The surface this nanobody covers on its target, a PH domain-containing protein, is made mostly of strands, bordered by part of a helix and by loops that include the end of the chain shown. It mixes aromatic and aliphatic side chains with charged ones.

Target sequence: MLREKELNIKPRIYKVEYILNVDGLVDEREIYFEAESNSEAIHKWVRYFHLDPYVSFVCCTEVPIQWN

Starting nanobody sequence: EVQLVESGGGLVQPGRSLTLSCAASGFTVSTSTIGWYRQAPGKQRELVAAISGDRNFTADSVKGRFTISRDNAKNSIYLQMNSLRPEDTALYYCAKQEDSDEIVIGEPFFEYWGQGTQVTVSS

Predicted complex (target, then binder):
């Protein structure tokens, strides 16, 4: 249980890919969020960027983390 | 005063290795989120690697070739670049994230930037 608790506390990193489209100039962008799930990361992205009329969500993927 | 000073850039042949250093002052690297970014001419600045606490990651474009690391005693961050390719040619920046309760890693959220060190990979 303590080992599972320690593993469950381990944060995950999600990459949210989105595009910025201004006058047809498409630029691919990415933001990384610490989150417990894909859905949480997307929700965070929406909170930061939904007011920007030039951005569109593309996808969200979990990023492998290298431990030191 | 927060400062980040990059060094170690240069001209290297494809397939070679190079180590970039980022000396930090005015804050403690062990408790900060630090990223390496690069910008090639005519391109947007892109994340290469980041480190926060005991976690780190690298961008897909350099995965398996680049490694970020930290030396807490020297208050410094490093980027080991192996198997360099011409497309790795860029100005490389070290950057520190704004203080936050959550980790958000992307160009808009980094408050402090070094001046950059040039890496050129050419025959």
């Amino acid at each position: 249980m303590l080992r599972e608790k320690e593993l469950n506390i381990k944060p995950r990193i999600y990459k949210v890919e989105y595009i910025l489209n201004v006058d047809g100039l498409v630029d691919e962008r990415e933001i990384y969020f610490e989150a417990e799930s894909n859905s949480e990361a997307i929700h965070k992205w929406v909170r930061y960027f939904h007011l920007d009329p030039y951005v569109s969500f593309v996808c969200c993927t979990e990023v492998p983390i290298q431990w030191n | 005063e927060v400062q980040l000073v990059e060094s170690g850039g240069g001209l290297v042949q494809p397939g070679r290795s190079l180590t970039l250093s980022c000396a930090a002052s005015g804050f403690t690297v062990s408790t900060s989120t630090i990223g390496w970014y690069r910008q090639a001419p005519g391109k947007q600045r892109e994340l290469v690697a980041a480190i926060s606490g005991d976690r780190n990651f690298t961008a897909d474009s350099v995965k398996g070739r680049f490694t970020i690391s930290r030396d807490n005693a020297k208050n410094s961050i490093y980027l080991q670049m192996n198997s360099l390719r011409p497309e790795d040619t860029a100005l490389y920046y070290c950057a520190k994230q704004e203080d936050s309760d959550e980790i958000v890693i992307g160009e808009p959220f980094f408050e402090y930037w070094g001046q950059g060190t040039q890496v050129t990979v050419s025959s």

All structures and binding outcomes here are computed, not measured. Residues are numbered sequentially along each chain, not by an antibody scheme.

Problem. Give the expected effect on binding of Asn56→Thr, in the binder's CDR2, relative to the starting design.

Solution. Binding is predicted to improve, and the change is kept. Asn56 hydrogen-bonds to the backbone of target Gln66 and to target Asn68, whereas threonine holds no steady contact. Other contacts shift too, with binder Ile103 moving its packing from target Glu34 to Ile13 and binder Arg55 losing its salt bridge to Glu34. These contacts do not readily explain the gain.

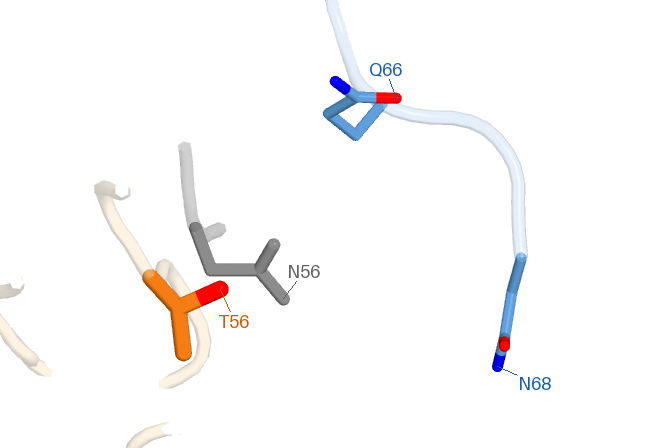
Asn56→Thr beside target Gln66 and Asn68, with the old side chain in gray, the new one in orange and target residues in blue. Only one of the repeated predictions is pictured each time, with dashes for its possible hydrogen bonds; the text counts only contacts that most of the models share.

Problem. Does Asp54→Ser, in CDR2, give the target a stronger partner than the best design so far?

Solution. No, a weaker one is predicted, so Asp54 stays. In this design the aspartate forms a salt bridge with target Lys10, while serine only grazes target Trp67 and Asn68. Losing the charge pair may account for the decline.

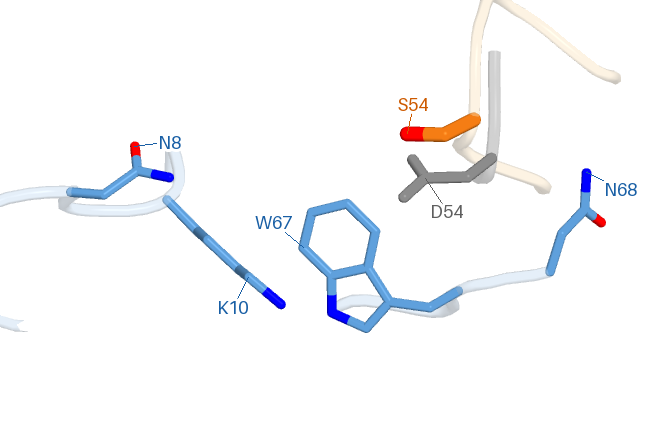
Asp54→Ser with target Asn8, Lys10, Trp67 and Asn68.

Problem. True or false: Ile105→Tyr, in CDR3, costs the binder some of its binding.

Solution. True; the predicted loss is large. Ile105 lies against target Tyr32, and their backbones hydrogen-bond as paired strands do. The variant cannot be placed reliably on the target, perhaps because the bulky ring disturbs this pairing.

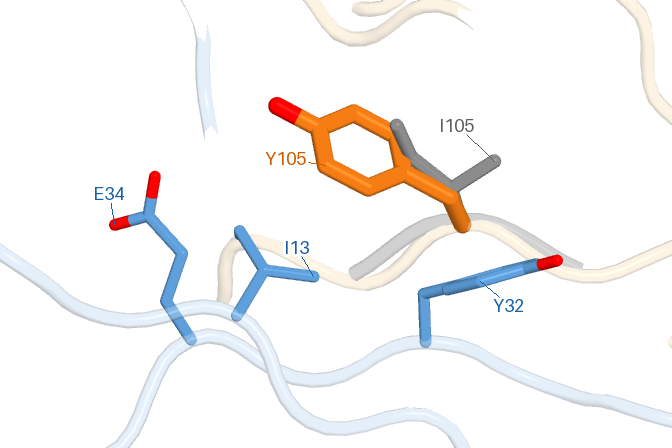
Ile105→Tyr with target Ile13, Tyr32 and Glu34.

Problem. How is Ile105→Met expected to bind relative to the best design so far?

Solution. Much more weakly, by prediction. Methionine is hydrophobic and flexible, yet no dependable complex emerges to show it taking isoleucine's place against target Tyr32. Hydrophobicity alone seems insufficient. Isoleucine branches at its beta carbon, which favors an extended backbone, and methionine lacks that branch.

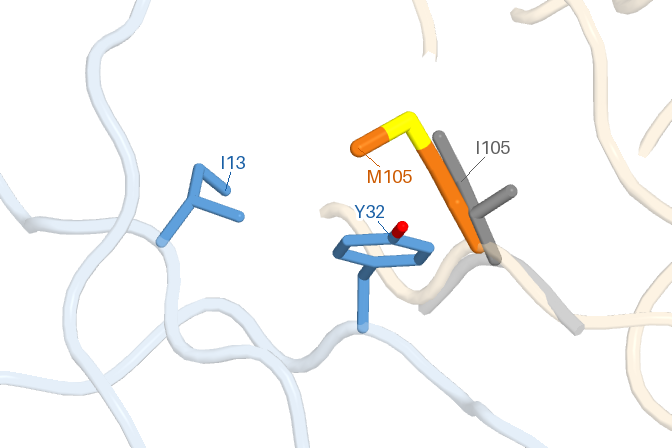
Ile105→Met with target Ile13 and Tyr32.

Problem. Check whether Phe109→Tyr, in CDR3, makes a stronger partner than the best design so far.

Solution. No, it is modelled as a far weaker one. Phe109 rests on target Ile31 and Tyr48, spanning a strand and the helix. Tyrosine adds only a hydroxyl, but the binding geometry becomes uncertain. The patch may have little room for a polar addition.

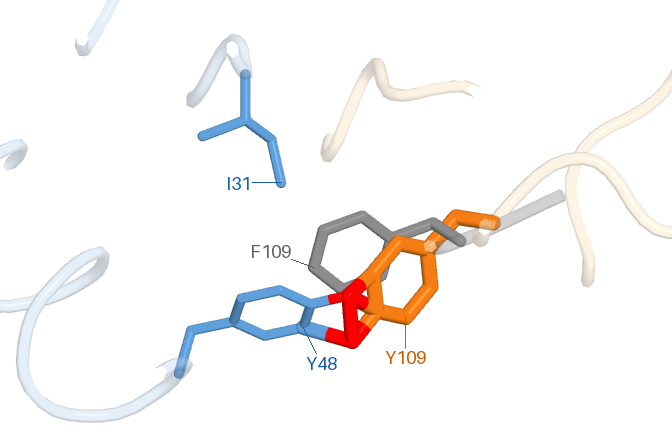
Phe109→Tyr with target Ile31 and Tyr48.

Problem. True or false: Glu102→Tyr, in CDR3, weakens the binder's hold on the target.

Solution. True; computed binding drops sharply. Glu102 forms a salt bridge with Lys44 on the target helix, although it also lies against the like-charged target Glu34. Tyrosine removes both attraction and repulsion, and the variant has no reliable placement. The attraction probably matters more.

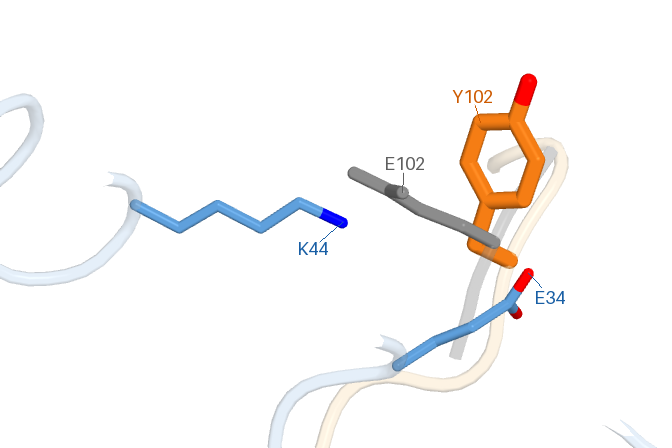
Glu102→Tyr, laid onto the earlier design's pose, with target Glu34 and Lys44.

Problem. State the expected outcome of Phe109→Asp relative to the best design so far.

Solution. Binding is predicted to be severely impaired. A short, charged side chain replaces the ring that covers target Ile31 and Tyr48, and no trustworthy arrangement results. Aspartate is costly to remove from water and likely a poor match for this hydrophobic patch.

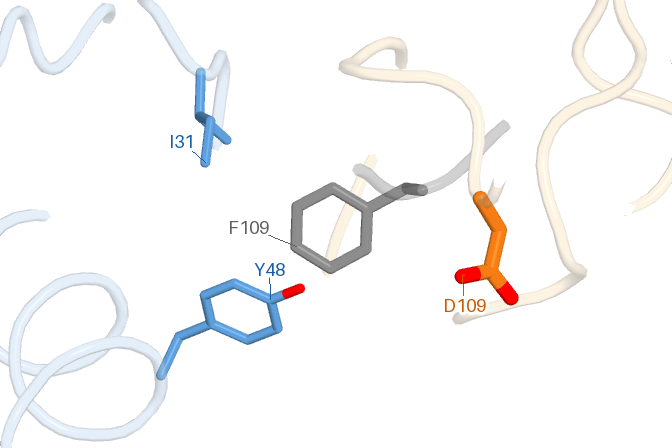
Phe109→Asp, overlaid on the earlier design's pose, with target Ile31 and Tyr48.

Problem. Would Val104→Tyr, in CDR3, offer the target a stronger partner than the best design so far?

Solution. No, a much weaker one is expected. Val104 sits against target Phe33, within the stretch of CDR3 that runs along the target strand. With tyrosine, the binder's position is uncertain. A site so near the paired backbones may be too tight for a large ring.

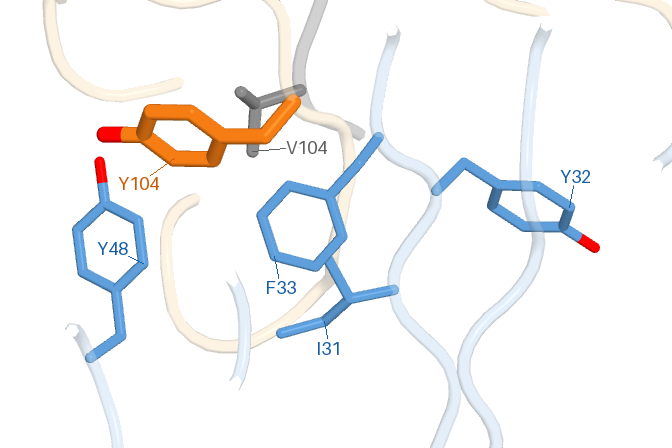
Val104→Tyr with target Ile31, Tyr32, Phe33 and Tyr48.

Problem. True or false: Ile105→Phe gives up some binding to the target.

Solution. True, and the modelled loss is large. Isoleucine's packing and backbone bond with target Tyr32 give way to an ill-defined complex. Since tyrosine, methionine and phenylalanine all fare badly here, the likely requirement is a compact, beta-branched shape.

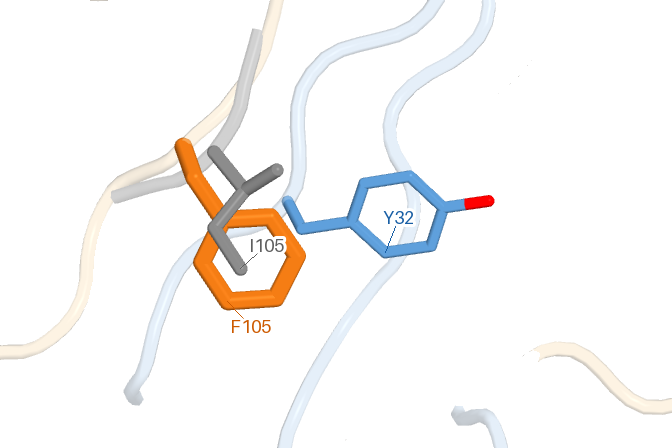
Ile105→Phe with target Tyr32.

Problem. Report the expected binding of Phe109→Ser against the best design so far.

Solution. Predicted binding is far poorer. The variant finds no convincing fit, and small, polar serine presumably cannot replace the broad contact that phenylalanine makes with target Ile31 and Tyr48.

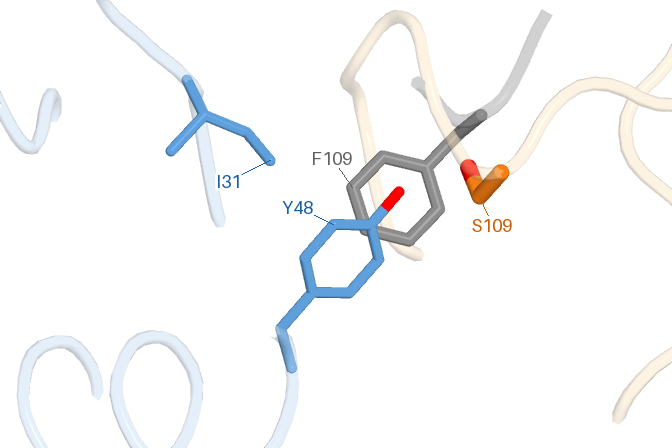
Phe109→Ser with target Ile31 and Tyr48.

Problem. Does the target gain a stronger partner from Glu102→Arg?

Solution. No, the prediction is a far weaker one. Reversing the charge could suit target Glu34, but it replaces the salt-bridge partner of target Lys44 with another positive group, and the binding mode is unresolved. Together with the tyrosine variant, this suggests that the position needs its negative charge. The best design so far still carries only Asn56→Thr.

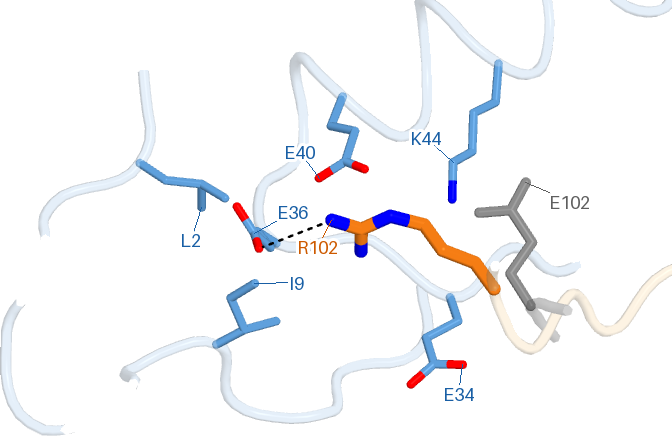
Glu102→Arg with nearby target residues including Glu34, Glu36, Glu40 and Lys44.

Problem. True or false: Arg55→Ile, in CDR2, costs the binder some of its binding.

Solution. False; a large gain is predicted, and the change is kept. Arg55 touches target Pro11 and hydrogen-bonds to its backbone. Isoleucine gives up that bond but nestles among target Pro11, Ile65 and Trp67, while binder Ile51 gains contact with target Asn68. The proline, isoleucine and tryptophan form a nonpolar cluster, which probably suits a compact hydrophobic side chain better than a long, charged one.

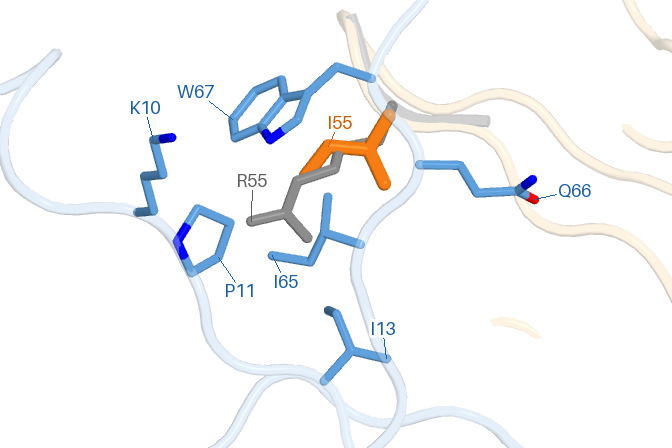
Arg55→Ile with nearby target residues including Pro11, Ile65 and Trp67.

Problem. Give the expected outcome of Thr56→Ile relative to the best design so far.

Solution. Computed binding improves, and Ile56 is carried forward alongside Ile55. With Ile55 present, Thr56 does contact the target, hydrogen-bonding to the Gln66 backbone and leaning on Asn68. Isoleucine retains the backbone-to-backbone bond and the Asn68 contact, and trades threonine's other hydrogen bonding for packing against Gln66. Binder Pro108 also meets target Tyr48. The added packing plausibly outweighs the lost polar contact.

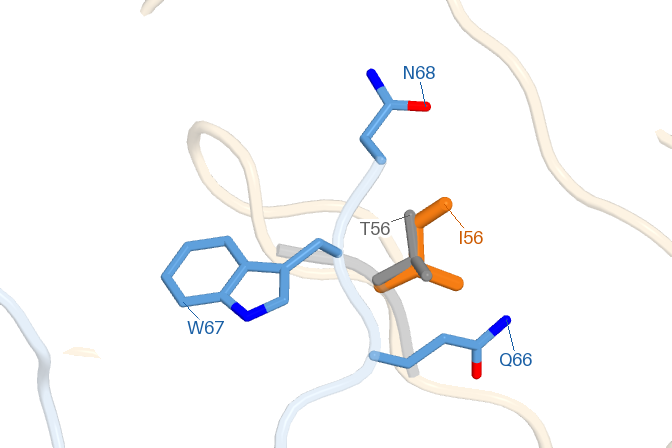
Thr56→Ile with target Gln66, Trp67 and Asn68.

Problem. With Ile55 and Ile56 in the binder, does Asp54→Ser give the target a stronger partner?

Solution. No, a roughly equivalent one is predicted, so Asp54 remains. Either residue rests on target Trp67 and bonds through its backbone to that of target Asn68, though the variant loses the contact between binder Pro108 and target Tyr48. Aspartate no longer pairs with target Lys10 in this design, which may be why a change that hurt earlier is now tolerated.

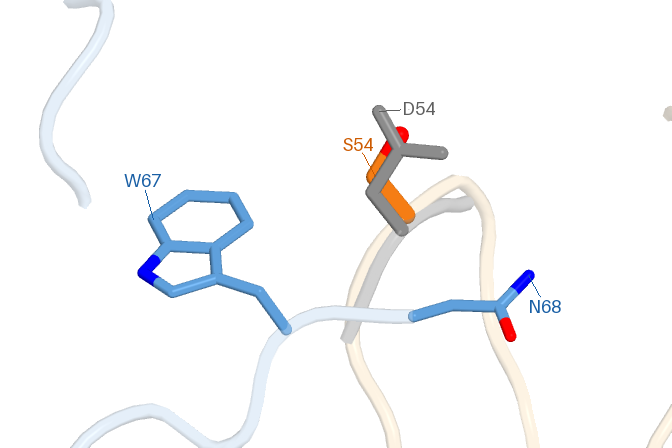
Asp54→Ser with target Trp67 and Asn68.

Problem. True or false: Phe57→Glu, in CDR2, reduces binding to the target.

Solution. True; expected binding falls steeply. Phe57 covers target Ile13 and Tyr32, the same tyrosine that binder Ile105 touches. With glutamate, no credible docking emerges, probably because a charge replaces a ring in a largely nonpolar part of the interface.

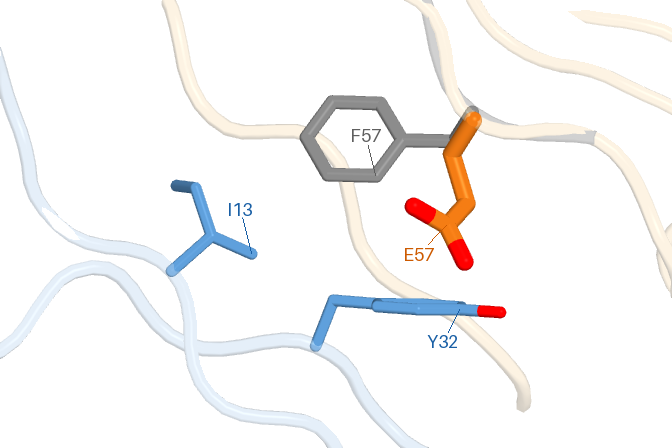
Phe57→Glu, laid onto the earlier design's pose, with target Ile13 and Tyr32.

Problem. How is Phe109→Leu expected to compare with the best design so far?

Solution. Its modelled binding is much worse. Leucine loses the contact with target Ile31 and only brushes target Tyr48. It is hydrophobic, but apparently lacks the reach and flat face of phenylalanine. Read with the tyrosine, aspartate and serine variants, this points to a need for both the ring's shape and its nonpolar character.

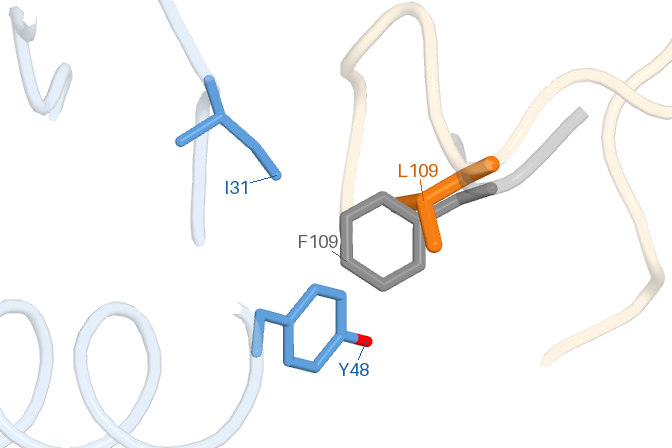
Phe109→Leu with target Ile31 and Tyr48.

Problem. Check whether Ile56→Leu makes a stronger partner than the best design so far.

Solution. No, it is computed to be about equal, and Ile56 stays. Leucine preserves the backbone bond to target Gln66 and the packing against target Gln66 and Asn68. It also reaches target Trp67, without evident benefit. This position seems to accept either branching pattern.

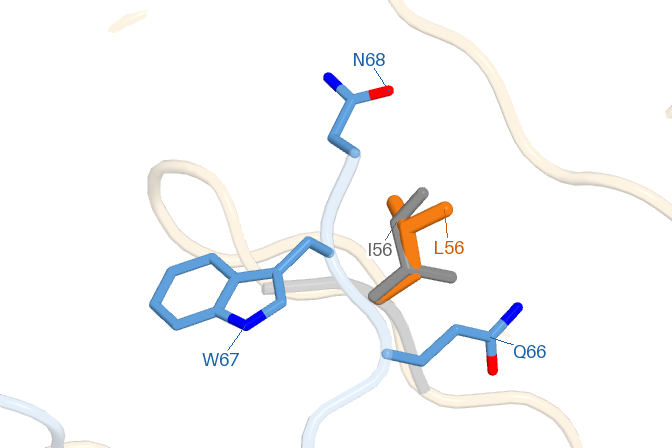
Ile56→Leu with target Gln66, Trp67 and Asn68.

The best design overall carries Arg55→Ile and Asn56→Ile, the latter by way of threonine, and is predicted to bind far better than the start, in a confidently modelled complex.

Final sequence: EVQLVESGGGLVQPGRSLTLSCAASGFTVSTSTIGWYRQAPGKQRELVAAISGDIIFTADSVKGRFTISRDNAKNSIYLQMNSLRPEDTALYYCAKQEDSDEIVIGEPFFEYWGQGTQVTVSS

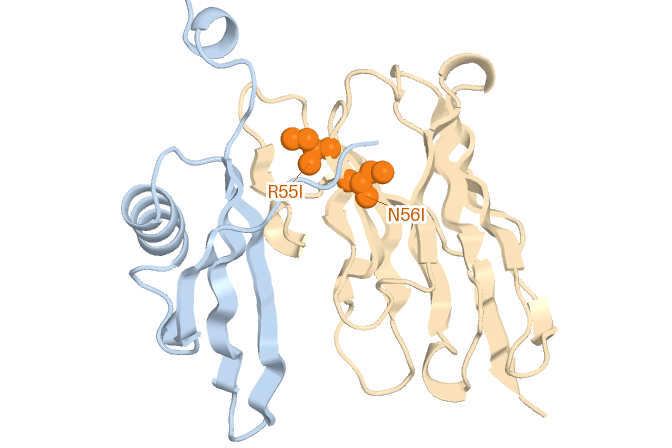
The whole final complex, with the target in pale blue, the binder in pale orange and the side chains that differ from the start as orange spheres.

Against this target, the predictions favor a CDR3 that pairs with a target strand, with the backbones of binder Ile103 and Ile105 bonded to target Glu34 and Tyr32. Compact, beta-branched side chains suit binder positions 104 and 105, phenylalanine at 109 covers target Ile31 and Tyr48, and glutamate at 102 meets target Lys44.

In CDR2, they favor hydrophobic side chains: isoleucine at 55 against target Pro11, Ile65 and Trp67, isoleucine or leucine at 56 along target Gln66 and Asn68, and phenylalanine at 57 over target Ile13 and Tyr32. Binder position 54 accepts aspartate or serine once both isoleucines are present. In the framework, Gln44 hydrogen-bonds to target Arg29 and Asp60 pairs with target Lys15, though no variant tests their importance.

The predictions argue against tyrosine at binder position 104, aromatic rings or methionine at 105, removing or reversing the negative charge at 102, arginine at 55, glutamate at 57, and even close substitutes for phenylalanine at 109.